# Designing a minibinder for a strand and its flanking loops

An exposed β-strand and its flanking loops pose a mixed chemical problem. A binder must cover nonpolar side chains while replacing the water it strips from backbone groups and charges. Here the surface belongs to 4-(cytidine 5'-diphospho)-2-C-methyl-D-erythritol kinase from Paenibacillus darwinianus, and the partner is a 90-residue minibinder. All structures and outcomes below are computed predictions, untested by experiment.

Target sequence: MRVYEKAPAKINLLLDVLHKRNDGFHEVEMIMTMVDLADRLTMEELPRDTIIISSQAGYIPLDEKNLAFQAARLIKDRYDVRKGVYIHLDKHIPVAAGLAGGSSDAAAALRGLNRLWGLNISKEELARLGAELGSDVPFCVTGGTAVARGRGEWLEP

Starting binder: QNFFQKLPLSDEQIEKIFELMWALGLKPGISDDDFEKVVAIGNNAGGTLLYRAQERGDKKREAEVKAKLEAFQQSVREKALSGDDEEENQ

Modelled complex:
Amino acid sequence: MRVYEKAPAKINLLLDVLHKRNDGFHEVEMIMTMVDLADRLTMEELPRDTIIISSQAGYIPLDEKNLAFQAARLIKDRYDVRKGVYIHLDKHIPVAAGLAGGSSDAAAALRGLNRLWGLNISKEELARLGAELGSDVPFCVTGGTAVARGRGEWLEP
Amino acid sequence: QNFFQKLPLSDEQIEKIFELMWALGLKPGISDDDFEKVVAIGNNAGGTLLYRAQERGDKKREAEVKAKLEAFQQSVREKALSGDDEEENQ
Repeated sequence: MRVYEKAPAKINLLLDVLHKRNDGFHEVEMIMTMVDLADRLTMEELPRDTIIISSQAGYIPLDEKNLAFQAARLIKDRYDVRKGVYIHLDKHIPVAAGLAGGSSDAAAALRGLNRLWGLNISKEELARLGAELGSDVPFCVTGGTAVARGRGEWLEP
Repeated sequence: QNFFQKLPLSDEQIEKIFELMWALGLKPGISDDDFEKVVAIGNNAGGTLLYRAQERGDKKREAEVKAKLEAFQQSVREKALSGDDEEENQ
């Protein structure tokens, strides 16, 4: 059995810098949206109890440091899945551009494995699982467009 | 950045590791855990060679490494999907 998923890039558009908060941070307003630039994932069930990742983009990690690998491990552990999976990552999202490519791959893996193994996990629960993998993964699971407010990407020393 | 990018290994040394992982991955009777680890190491080795060729702008080497990495990944995929252990049928 084979399952396909798109992993669209995420962009953040700064709409406004509103006001300085009492904690010294600026409150910002931004739009987060998924765009047409996407990686594509193919997932095939394996009779071996293994997670195998491949890609034509050899510079990304293709081991347990890859977020799609971690998504597969998380699903297998959480839902006691003893079957393996072969995941091919057809990478199109540039890794250096802040487009959340790895997070979107992870989200696509969560959605795809849910279908591949018939786990019937709700989108809300997939997003909660995604939060265990990375802060951008829940949004990539849900998709679409959202307005976000609060602290931006600014980090205190 | 993967494991091989942090080490002072030559392309020749990394290529030897890649070929060894390829052979080990196809070895009859390999355990599921070892198969997963060996394939990951092979992918990272081949990926590092590809990255280094791209950074140098060496398009001939880049094409050669891409073809090798694809062949490795295809061989691994075929073994992973078969589920069979050919030595049992000898």

The binder's second helix lies along target Thr50 to Ile53 and reaches target Leu62 and Asp63, while its third helix meets target Leu46, Ser54 and Tyr86. Each round makes substitutions in the baseline, the best binder design so far.

## Round 1: S31A and K79R

Binder Ser31, in a loop, and Lys79, in helix 3, both graze target Arg48. The variant is a poorer predicted binder and is set aside. It has no reliable placement on the target, and such faint original contacts do not explain why.

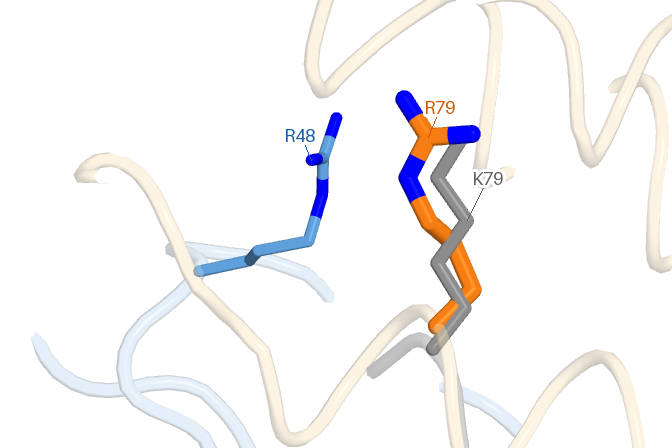
K79R beside target Arg48, with the old side chain gray, the new one orange and target residues blue. Each close-up shows one of several predicted models, with close polar atoms joined by dashes; the text counts only contacts that most of the models share.

## Round 2: D32E, N43K and G83A

In helix 2, Asp32 forms a salt bridge with target Arg48 and hydrogen bonds to the backbone of target Asp49, while Asn43 bonds to the backbone of target Ile53. Loop residue Gly83 brushes target Pro47.

By the model, this design is less likely to bind, so the baseline stays. Its position is uncertain, but longer side chains at 32 and 43 may overshoot their backbone partners.

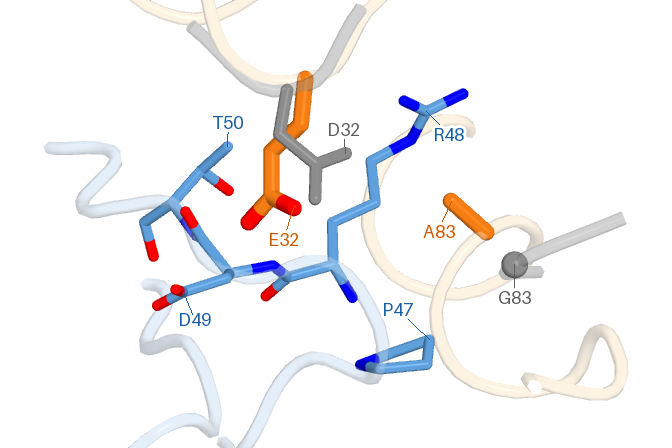
D32E and G83A overlaid on the earlier pose, near target Pro47 to Thr50.

## Round 3: E36W, N43S, L50M and A80V

Glu36, in helix 2, bonds to the backbone of target Ile51 and pairs with target Arg73. Along that helix, Asn43 bonds to target Ile53 and Leu50 skims target Gln56 and Gly58. Ala80, in helix 3, rests on target Leu46.

The result is a poorer predicted binder and is dropped. No clear complex emerges. Tryptophan cannot replace the salt bridge, though any of the substitutions could contribute.

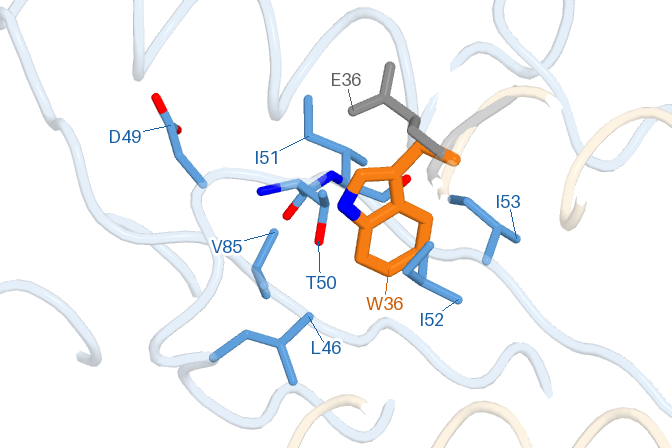
E36W overlaid on the earlier pose, near target Asp49 to Ile53.

## Round 4: F35L, L69I, Q73R and L81F

Phe35, in helix 2, lies against target Arg48 and Ile52. In helix 3, Leu69 grazes target Ser55, Gln73 bonds to that serine's backbone, and Leu81 meets target Leu46.

The model finds this variant less likely to bind, and the baseline holds. Its contacts cannot be assigned, but a lost aromatic surface or backbone hydrogen bond is a plausible cost.

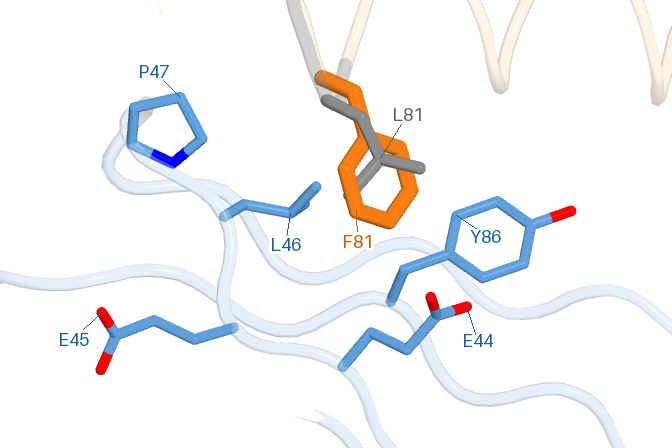
L81F near target Glu44, Leu46 and Tyr86.

## Round 5: E36R, A40R and E70M

Binder Glu36 pairs with target Arg73, Ala40 in the same helix touches target Asp63, and Glu70 in helix 3 brushes target Gln56. These substitutions give a poorer predicted binder and are discarded. The model settles on no arrangement, perhaps because Arg36 would face a like charge in target Arg73.

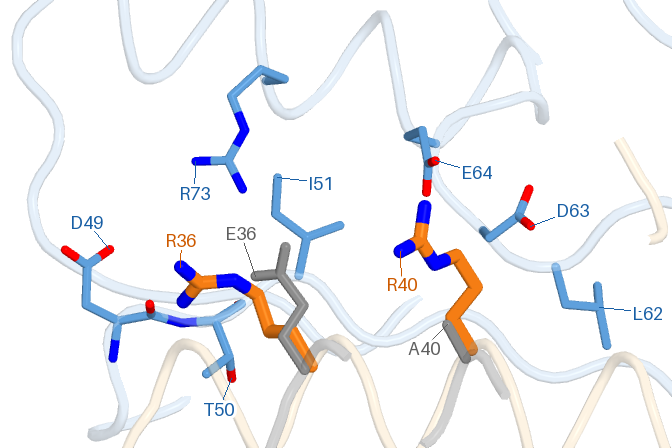
E36R and A40R overlaid on the earlier pose, near target Ile51, Asp63 and Arg73.

## Round 6: I30E, V39A and L69H

Loop residue Ile30 bonds through its backbone to target Arg48. Val39, in helix 2, sits on target Ile52, and binder Leu69 only just reaches target Ser55.

This is a far better predicted binder and becomes the baseline. Glu30 and Ala39 keep the old contacts, while His69 adds a hydrogen bond to the backbone of target Ser55, which leucine's side chain cannot make. Binder Asn2, Asn44 and Tyr51 gain packing against target Pro61, Leu62 and Gly58, respectively. Alanine may let the helix settle closer, and glutamate may suit the nearby arginine, but the effects cannot be separated.

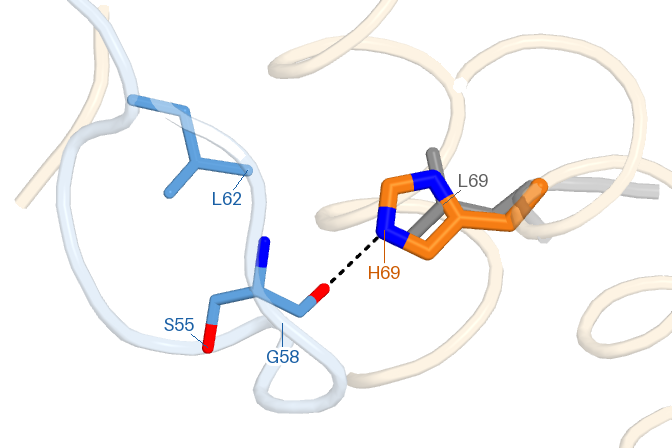
L69H with target Ser55, Gly58 and Leu62.

## Round 7: E36D, L50N and A80Y

Besides its polar bonds, binder Glu36 lies against target Thr50, Ile51 and Phe69. Binder Leu50 skims target Gln56, and Ala80 meets target Leu46.

Binding is far less likely, by the model, and the variant is dropped. It cannot be placed reliably. Aspartate keeps the charge but may lack the reach, and tyrosine may crowd target Leu46.

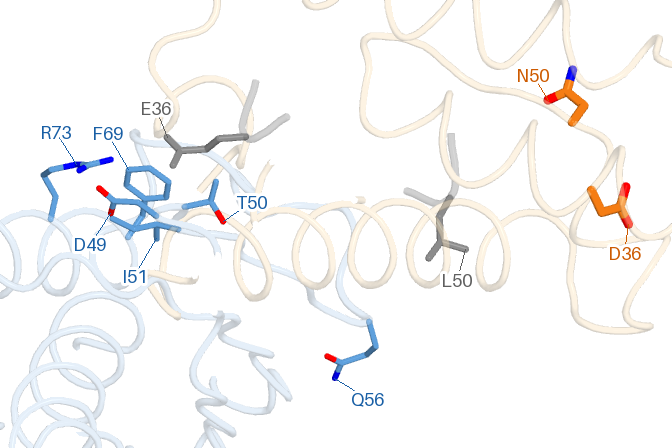
E36D and L50N overlaid on the earlier pose, near target Ile51, Gln56 and Arg73.

## Round 8: Q73L

Binder Gln73 rests on target Ser54, bonds to the backbone of target Ser55, and uses its own backbone to bond to target Tyr86. This substitution alone makes a far poorer predicted binder and is rejected. No dependable complex forms in the model. Leucine is similar in size but nonpolar, which suggests that the glutamine amide matters.

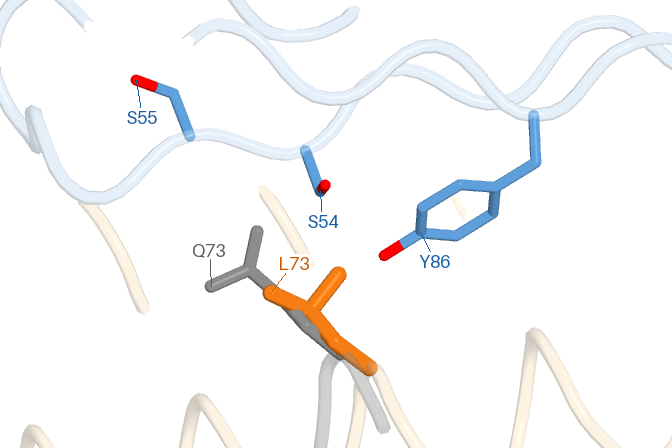
Q73L with target Ser54, Ser55 and Tyr86.

## Round 9: Q1M

Gln1, at the binder's N terminus, lightly touches target Pro61. With methionine the design is more likely to bind, by the model, and becomes the baseline. Met1 merely grazes target Tyr59, so contacts do little to explain the gain.

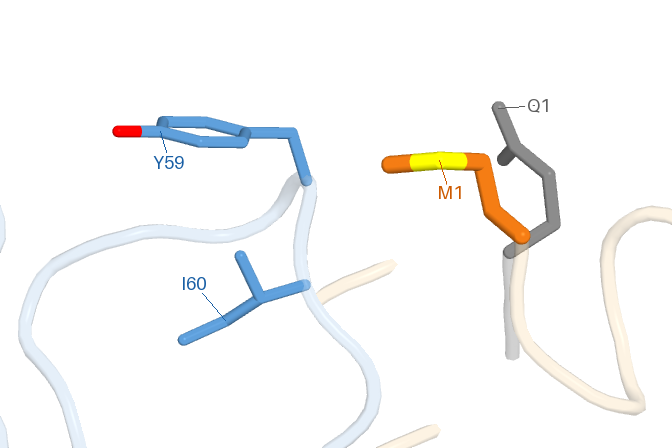
Q1M near target Tyr59 and Ile60.

## Round 10: R77F

Arg77, in helix 3, pairs with target Glu44 and leans on target Tyr86, but lies near the like charge of target Arg2. The variant is about as likely to bind, by the model, so the baseline stays. Phe77 lies against target Glu44 and Tyr86, and relief from repulsion may offset the lost salt bridge.

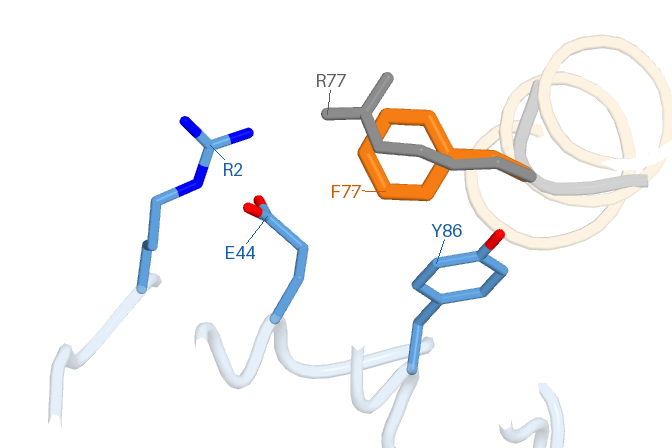
R77F with target Arg2, Glu44 and Tyr86.

## Round 11: M1Q, E30I and Y51L

Binder Met1 grazes target Tyr59, the Glu30 backbone bonds to target Arg48, and Tyr51, in helix 2, covers target Gly58 and Tyr59.

A far poorer predicted binder results, and it is not kept. Gln1 brushes target Lys65, Ile30 retains the backbone bond, and Leu51 reaches only target Tyr59. Binder Ser31 and Gln73 lose backbone bonds to target Arg48 and Tyr86, respectively. Undoing Q1M probably costs something, and losing the acid or the ring may add to it.

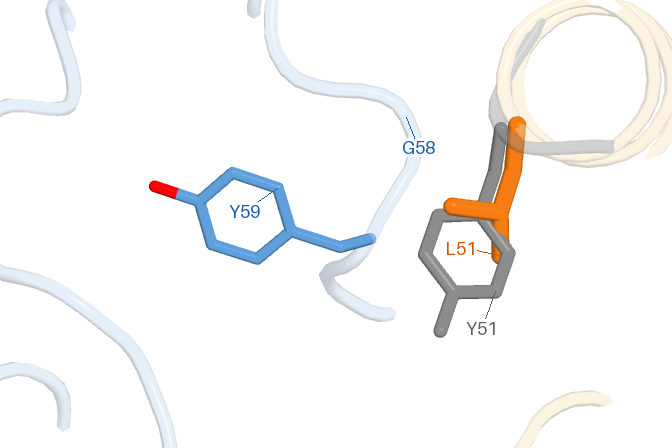
Y51L with target Gly58 and Tyr59.

## Round 12: F3I, V65A, S75E and R77F

Loop residue Phe3 and helix 3 residues Val65 and Ser75 make no lasting contact with the target. Binder Arg77 sits among target Arg2, Glu44 and Tyr86.

The combination is a better predicted binder and is carried forward. Of the new residues, only Phe77 engages the target, again at Glu44 and Tyr86. Since R77F alone changes little, the others probably contribute indirectly, in a way the contacts do not reveal.

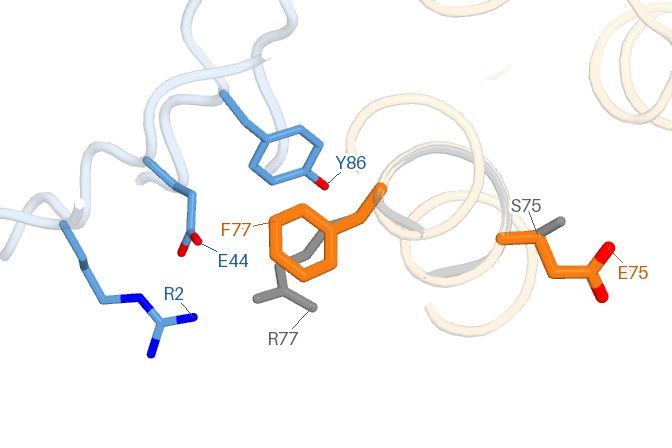
R77F and S75E, shown with target Arg2, Glu44 and Tyr86.

## Round 13: Q5L and G25A

Loop residue Gln5 skims target Gly58 and Tyr59, while Gly25, in helix 1, has no regular target partner.

The model makes this design more likely to bind, and it becomes the baseline. Leu5 lies on target Tyr59, binder Asn2 bonds to the backbone of target Gly58 and Tyr59, and binder Val76 meets target Ile52. Leucine may anchor the N-terminal loop, while Ala25, still without a partner, may steady its helix.

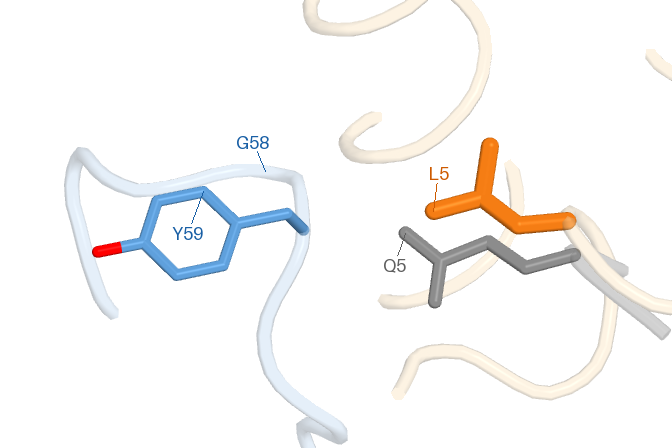
Q5L with target Gly58 and Tyr59.

## Round 14: F35L and E36K

Binder Phe35 covers target Arg48 and Ile52, and Glu36 links target Ile51 and Arg73. The pair of substitutions yields a far poorer predicted binder, leaving the baseline in place. Its placement is unresolved. Lysine would probably repel target Arg73, and leucine may cover less surface than the ring.

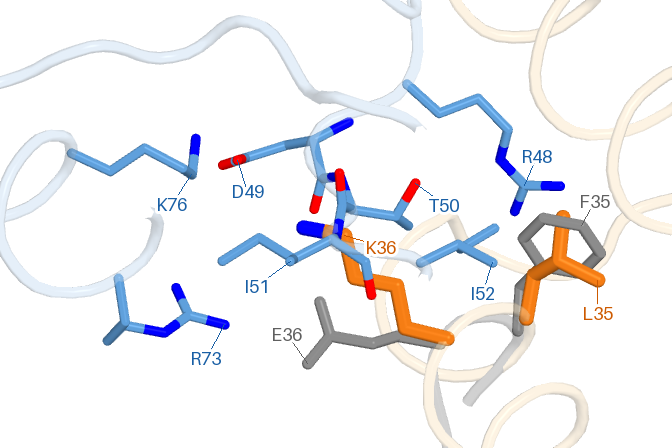
E36K and F35L overlaid on the earlier pose, near target Arg48, Ile52 and Arg73.

## Round 15: S31D, A39V, A40L and T48Y

The binder's Ser31 backbone bonds to target Arg48. In helix 2, Ala39 and Ala40 touch target Ile52 and Asp63, respectively, and Thr48 grazes target Gly58.

By the model, the variant is far less likely to bind, and it is discarded. Asp31 disengages, Val39 scarcely meets target Ile52, Leu40 contacts target Leu62 and Asp63, and Tyr48 still only grazes target Gly58. Binder Asn2 and Glu30 lose backbone bonds, and Leu5 leaves target Tyr59. Added bulk may prop the helix away from the target.

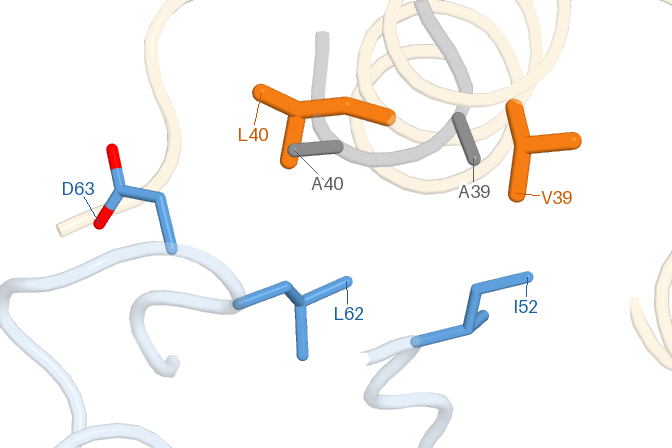
A40L and A39V with target Ile52, Leu62 and Asp63.

## What the target asks of a binder

The best design comes from round 13 and is a far better predicted binder than the start. It carries Q1M, F3I, Q5L, G25A, I30E, V39A, V65A, L69H, S75E and R77F.

Final binder: MNIFLKLPLSDEQIEKIFELMWALALKPGESDDDFEKVAAIGNNAGGTLLYRAQERGDKKREAEAKAKHEAFQQEVFEKALSGDDEEENQ

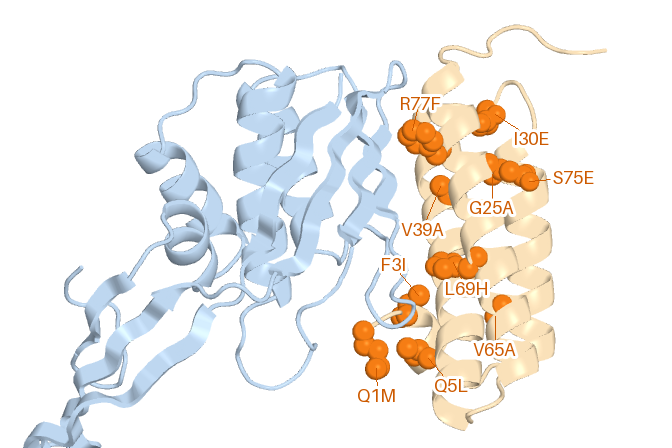
The final complex, with the target pale blue, the binder pale orange and changed side chains as orange spheres.

The predictions favor polar side chains that reach the target's backbone: binder Asn2, Asp32, Glu36, Asn43, Asn44, His69 and Gln73. The acids at 32 and 36 also pair with target Arg48 and Arg73. Around this network, the favored design places binder Phe35 and Val76 on target Ile52, sets binder Leu5 and Tyr51 on target Tyr59, and keeps small alanines at 39, 40 and 80. Position 77 accepts arginine or phenylalanine, and methionine is preferred to glutamine at position 1.

The predictions most directly disfavor leucine in place of binder Gln73. They also argue against replacing Glu36, shrinking the rings at 35 and 51, or enlarging the interface alanines, although these lessons rest on combined substitutions and are less certain.